The starting design was a helical minibinder of 89 residues, set against a bacterial cupin domain protein mainly through its second helix.

Target sequence: MKVIDHAKQPLDTWRDGVMTRMRVSATVGARQLCIFEQYCDPGLGAPVHLHAVEEVLEIIAGTAEITVHDATVTVGADQSVLIPAGARHSFRNVGRDILHVRATLAAPIFEASYADRNEIARRYVPDEA

Starting binder: MSSEEVRRAVEEILEEAYKLLEEGKKTYAALSFVSLLRNLLEKDDPEELEEIYENFEEKLKKVAEKLRKGEPADVGELIEEIEEFLRRR

The two are predicted to dock like this:
């Protein structure tokens, strides 16, 4: 059993206007999943990408426009979107306030492929000796 | 091989790699390899996939075999090689 104190975890800037906090990942000993939060300024969010694994994107506060493949929906607080493994998706804050989302990936690290930007990202991979 | 045959061959490699993830073997190499294969299959131009497979088939299959055996695989280097190949074309 491991208790994680989220108050000590940093907010990271992956891109301008989007702050990310990794709550649970391999850096704290997770082996099967990670959970992170993002705080997005109006109009901002995540560009088109996919993950090797399934994702749940929960809206904690605010309003998001989420696109998965060719389907677009608007979602708000207390709603979640289940995104299949390998599905291209994006989202943006369509409200006037900060969009607060919580994401769960079925992998112990953040991993994403940004096909339109020809980039594969891996984050929160612990150092090993 | 035809474009359809190449696509199916890459899909079979992907299916094998996904089995590792479904078994909970979510190593950084396995996750990266699945992401690479998904990226290749999502490209709009089927000729691009054909060119990649033609030039990297042996390395893709070798990485898949190493992952299946639980052996170290340098997926990051393979990704860099493929990205460099595409920039030169």
């Amino acid at each position: 059993m491991k208790v994680i104190d989220h108050a000590k975890q940093p907010l990271d800037t992956w891109r301008d206007g989007v702050m990310t906090r990794m709550r649970v990942s391999a850096t704290v000993g997770a082996r099967q999943l990670c959970i992170f939060e993002q705080y997005c300024d109006p109009g901002l969010g995540a560009p088109v990408h996919l993950h090797a694994v399934e994702e749940v994107l929960e809206i904690i506060a605010g309003t998001a426009e989420i696109t998965v493949h060719d389907a677009t929906v608007t979602v708000g607080a207390d709603q979640s979107v289940l995104i299949p493994a390998g599905a291209r998706h994006s989202f943006r804050n369509v409200g006037r306030d900060i969009l607060h989302v919580r994401a769960t990936l079925a992998a112990p690290i953040f991993e994403a492929s940004y096909a339109d930007r020809n980039e594969i990202a891996r984050r929160y991979v612990p150092d090993e000796a | 091989m035809s474009s359809e045959e190449v696509r199916r061959a890459v899909e079979e490699i992907l299916e094998e790699a996904y089995k590792l993830l479904e078994e909970g073997k979510k190593t950084y190499a396995a996750l990266s390899f699945v992401s690479l294969l998904r990226n290749l299959l999502e490209k709009d131009d089927p000729e691009e996939l054909e060119e990649i497979y033609e030039n990297f088939e042996e390395k893709l299959k070798k990485v898949a075999e190493k992952l299946r055996k639980g052996e170290p695989a340098d997926v990051g280097e393979l990704i860099e090689e493929i990205e460099e190949f595409l920039r030169r074309r």

Along that helix, Y28, L31 and V34 covered a nonpolar stretch of the target that included I109, V125, P126, A107 and A52. Binder S32, S35 and N39 hydrogen-bonded to target R122, E111 and S113, respectively, while binder R38 lay against target L50 and G86. The binder's Y18, G24, K26 and I79 added contacts from outside the helix. All structures and binding effects here come from prediction, so treat them as informed guesses that have not been measured.

Round 1 tried Y18M/K26L/S32E, and predicted affinity declined. Binder Y18 had hydrogen-bonded to the backbone of target A52, and K26 to target Q32 and the backbone of A106. Methionine and leucine side chains cannot make those bonds, but the variant had no reliable pose, and the three changes could not be separated.

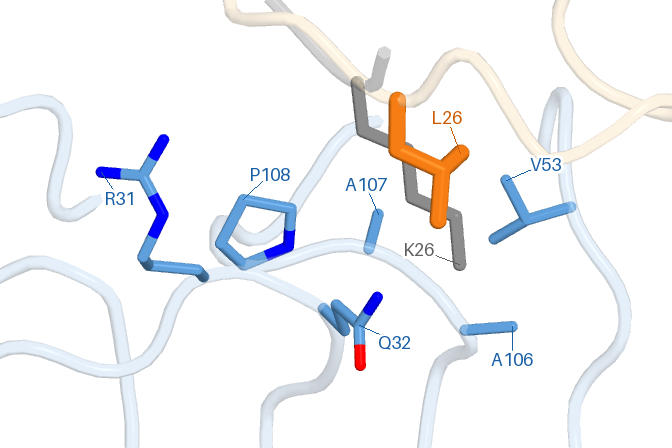
K26L near target Q32, A106 and P108, with the old side chain gray, the new one orange and target residues blue. The close-ups each come from a single predicted structure, whose polar contacts are dashed; the text follows the consensus of the predictions, so the two can differ.

In round 2, the prediction placed E42Y probably below the working design, which was still the starting one. E42 had only grazed target L50, G86 and R88. Losing an acid near an arginine may have cost something, though the tyrosine variant could not be placed with confidence.

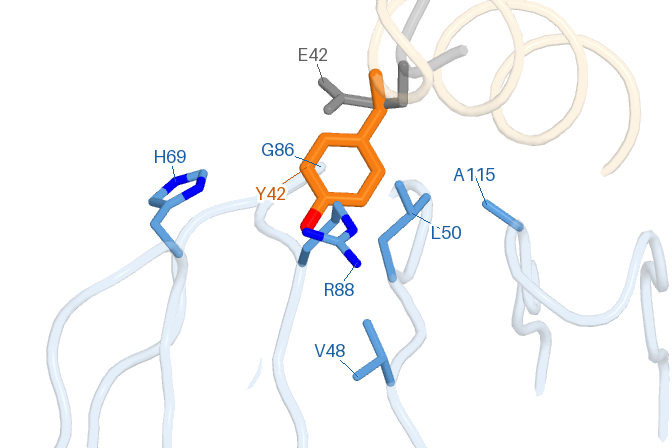
E42Y laid onto the earlier pose, near target L50, G86 and R88.

Round 3 brought L31Y, and the modelled interface was plausibly less stable. The leucine had rested on target A107 and I109. No dependable pose emerged, but a rigid ring may have been too large for that spot.

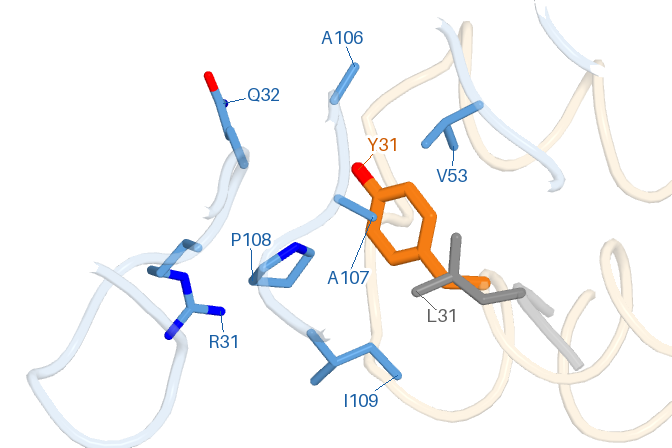
L31Y beside target A107, P108 and I109.

With L31R in round 4, the design ended up a weaker predicted binder, again without a clear pose. Arginine would bring a charge onto the same nonpolar patch. Both replacements were longer and more polar than leucine, suggesting that this site preferred a compact hydrophobic side chain.

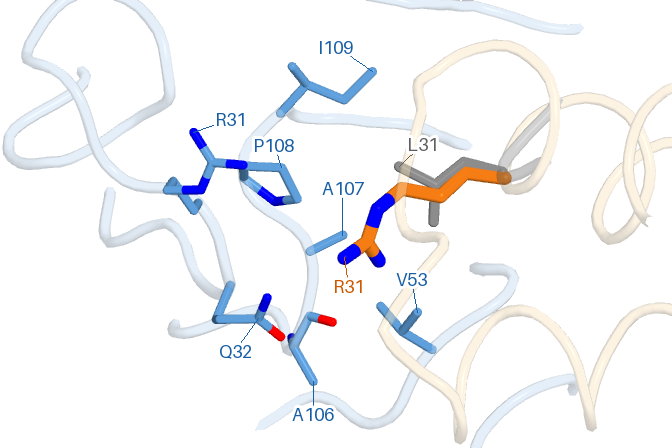
L31R laid onto the earlier pose, beside target A107, P108 and I109.

For K43A in round 5, predicted affinity improved greatly. The lysine, in a binder loop, had just brushed target N118, and the alanine made no lasting contact. Binder R38, however, gained packing on target A52 and A85 and a hydrogen bond to the A52 backbone. Trimming the lysine may have let the helix settle differently, though the local contacts did not explain so large a gain. K43A entered the working design.

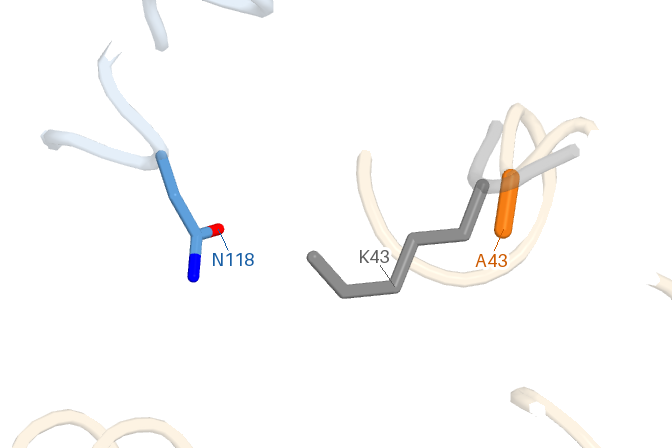
K43A near target N118.

Round 6 tested N39T, which was computed to fall far below the working design. By then N39 lay against target S113 and hydrogen-bonded to N118. The variant's pose was uncertain, but threonine is shorter and branches close to the backbone, so it may have failed to reach them.

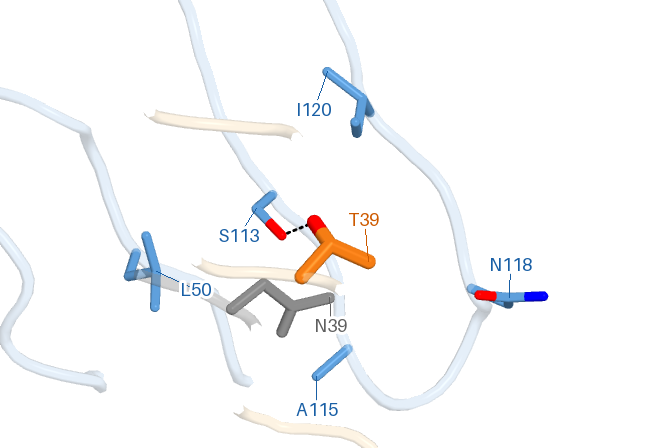
N39T near target S113, N118 and I120.

After Y28W in round 7, the modelled interface looked much less stable. The tyrosine had nestled against target I109, V125 and P126. Tryptophan kept the aromatic character, so its larger ring was the likely difficulty, although there was no trustworthy pose to check.

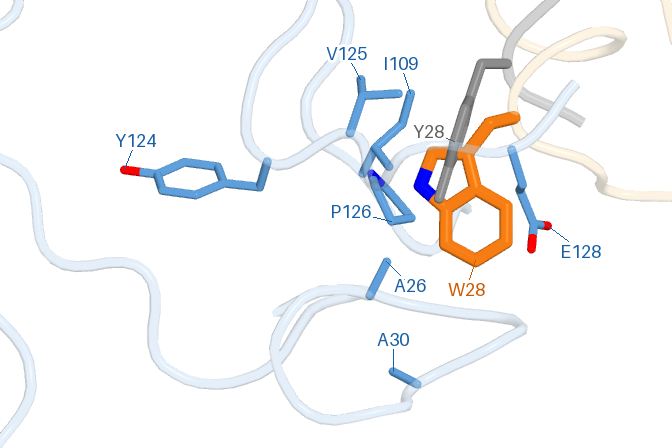
Y28W among target I109, V125 and P126.

Round 8 swapped in R38E/E42D/D44E and gave a far weaker predicted binder with no settled pose. Binder R38 had spanned target L50, A52, A85 and G86, while E42 leaned on target R88 and D44 hardly met it. Shortening residue 38 and reversing its charge looked the most disruptive change, but it was not tested alone.

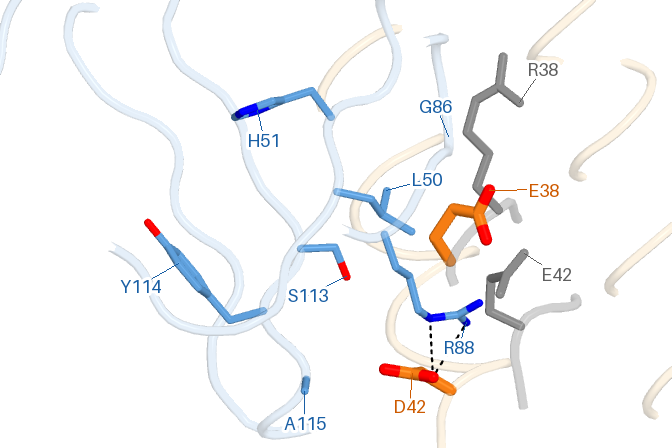
R38E and E42D near target L50, G86 and R88.

For Y28Q/S35R/L36Y in round 9, computed affinity dropped sharply. The changes removed the ring from the target's I109/V125/P126 patch, replaced a small serine bonded to target E111 and the A52 backbone, and enlarged a leucine at the edge of target I120. With no credible pose, the loss could not be assigned to any one of them.

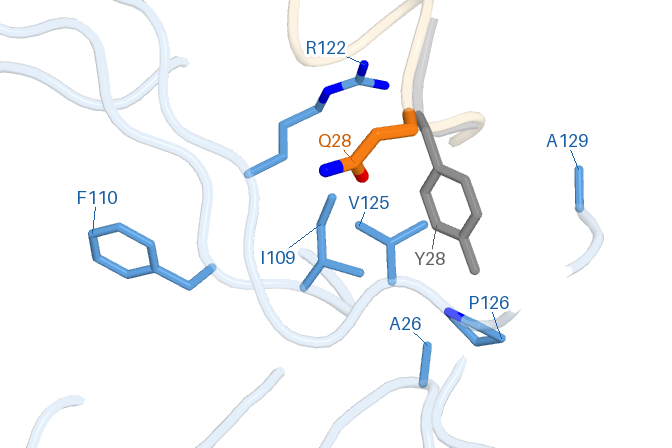
Y28Q laid onto the earlier pose, among target I109, V125 and P126.

In round 10, the prediction put N39W far below the working design and left its placement unresolved. The asparagine's contacts with target S113 and N118 were again at stake. If threonine had been too short, tryptophan was perhaps too bulky.

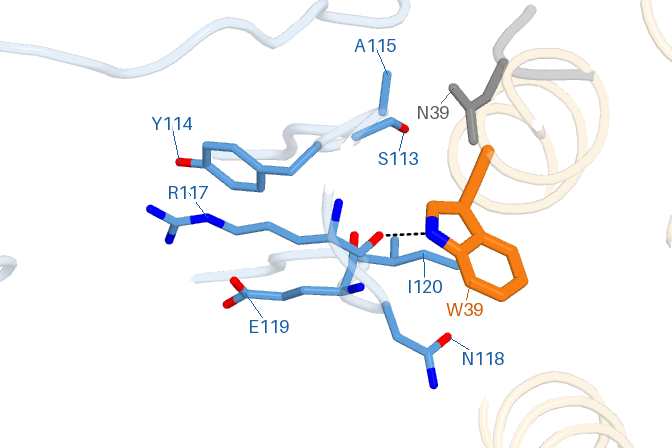
N39W near target S113, N118 and I120.

Round 11 combined E23N/S35L/N39H, and the modelled interface was plausibly more stable. Binder residue 23 had no persistent contact before or after. L35 gave up the serine's hydrogen bonds but packed against target H51, A52, E111, A112, S113 and I120, apparently filling space the serine had left open. H39 hydrogen-bonded to both target S113 and N118 and also lay against I120.

Elsewhere, binder E42 formed a salt bridge with target R88, and Y18 and L31 picked up target A85 and P108. Binder K26 lost its bond to the target Q32 side chain, and I79 lost contact with target I120. All three changes joined the working design.

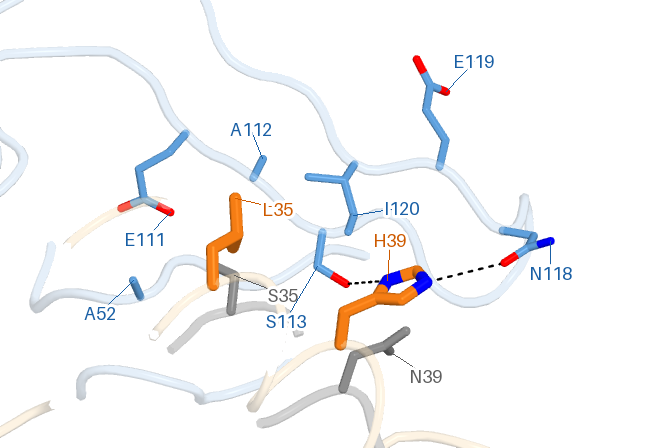
S35L and N39H near target A52, E111, S113, N118 and I120.

With L21I/G24Q/R38V in round 12, the design became a much weaker predicted binder and lacked a convincing pose. Binder L21 had scarcely touched target V53, and the backbone of G24 had bonded to target Q32. Replacing a loop glycine can strain the backbone, and valine lacks arginine's reach toward target L50 and G86. Either could have contributed.

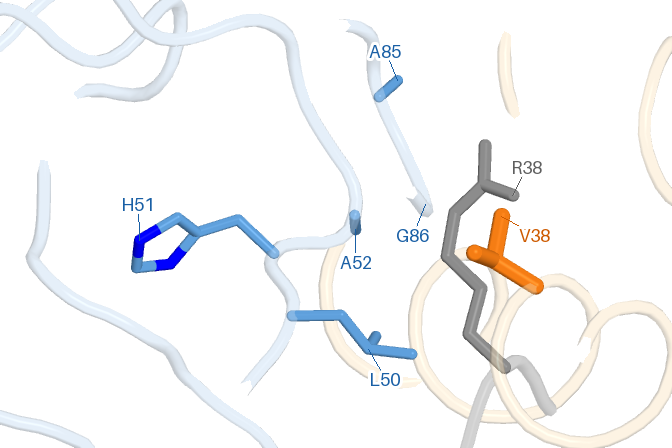
R38V near target L50, A52, A85 and G86.

For the reversion L35S in round 13, predicted affinity declined steeply. Serine recovered its hydrogen bond to target E111, but the leucine's broad packing shrank to that one residue, and binder R38 lost hold of target A52. Bonds from binder Y18 and E83 to the target backbone did not compensate. This isolated L35 as a real contributor in the model, probably because filling the space mattered more than bonding to E111.

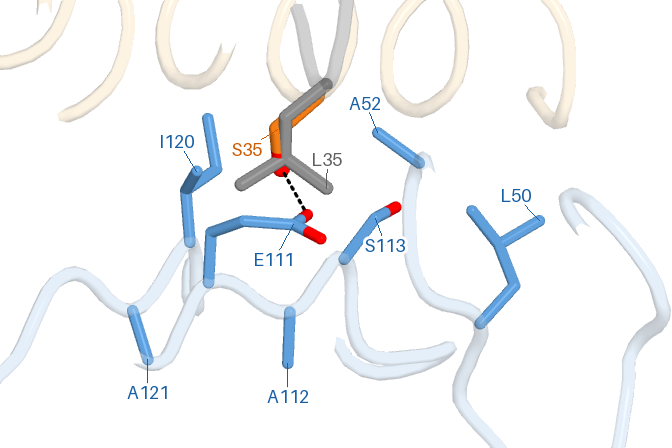
L35S near target A52, E111, S113 and I120.

Round 14 took S32E on its own, and it was computed to land far below the working design. The serine's hydrogen bond to target R122 became a salt bridge, which would normally sound attractive. But binder R38 lost its contacts with target A52 and A85, while Y18 and I79 gained others. The longer side chain may have shifted the helix, although the contacts did not fully account for the drop.

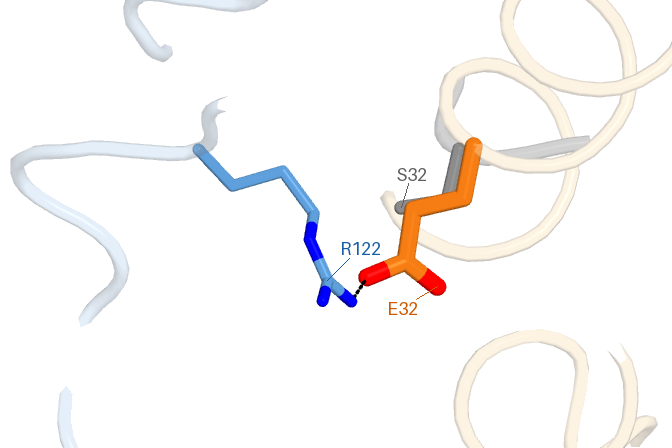
S32E beside target R122.

After the reversion H39N in round 15, the modelled interface appeared far less stable, with no firm pose. Histidine had both bonded to target S113 and N118 and covered I120. Asparagine could offer the polar groups but not the ring. Considering threonine and tryptophan too, a medium-sized polar ring seemed the best fit, at least alongside L35.

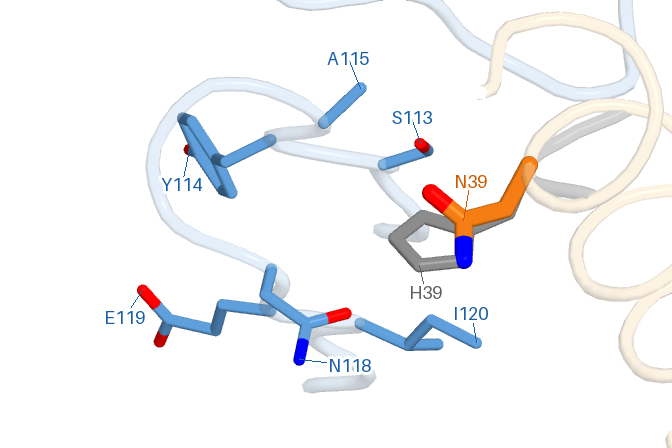
H39N laid onto the earlier pose, near target S113, N118 and I120.

Round 16 introduced E83L and produced a stronger predicted binder. The glutamate, on the fourth helix, had made only slight contact with target I120, whereas leucine packed on both I120 and N118. Binder I79 regained I120 as well, though H39 lost its hydrogen bond to target N118. Better nonpolar cover around I120 likely outweighed that loss, and the change was kept.

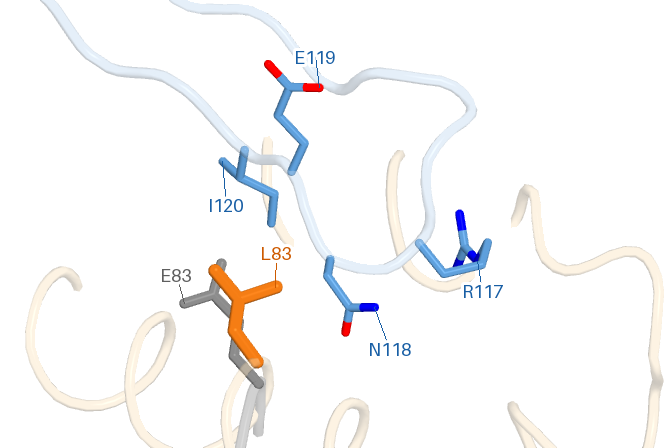
E83L near target N118 and I120.

The best design overall therefore carried E23N/S35L/N39H/K43A/E83L. It had a confidently modelled interface and was predicted to bind far better than the start.

Final binder: MSSEEVRRAVEEILEEAYKLLENGKKTYAALSFVLLLRHLLEADDPEELEEIYENFEEKLKKVAEKLRKGEPADVGELIEEILEFLRRR

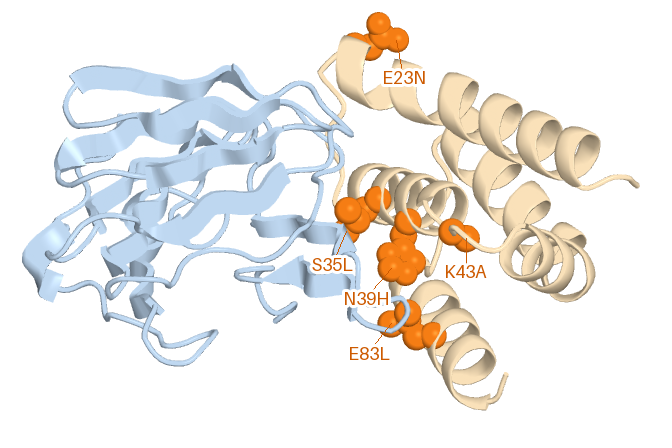
The final complex, with the target pale blue, the binder pale orange and the side chains that differ from the start as orange spheres.

For this target, the predictions favored a closely fitted second helix. That meant tyrosine at binder position 28 against target I109, V125 and P126, and leucine at 31 on target A107 and P108. It also meant a small serine at 32 for target R122, leucine at 35 between target A52 and I120, and histidine at 39 for target S113. Target I120 suited hydrophobic cover, supplied by binder L35, L36, I79 and L83, and alanine was preferred to lysine at binder position 43.

Binder G24 and K26 at target Q32, R38 along target L50 and G86, and E42 opposite target R88 also looked worth keeping, though the evidence there came from combined changes or an uncertain result. The predictions went against larger side chains at binder positions 28 and 31, charge at 31 or 32, a return to serine at 35, and threonine, tryptophan or asparagine in place of H39.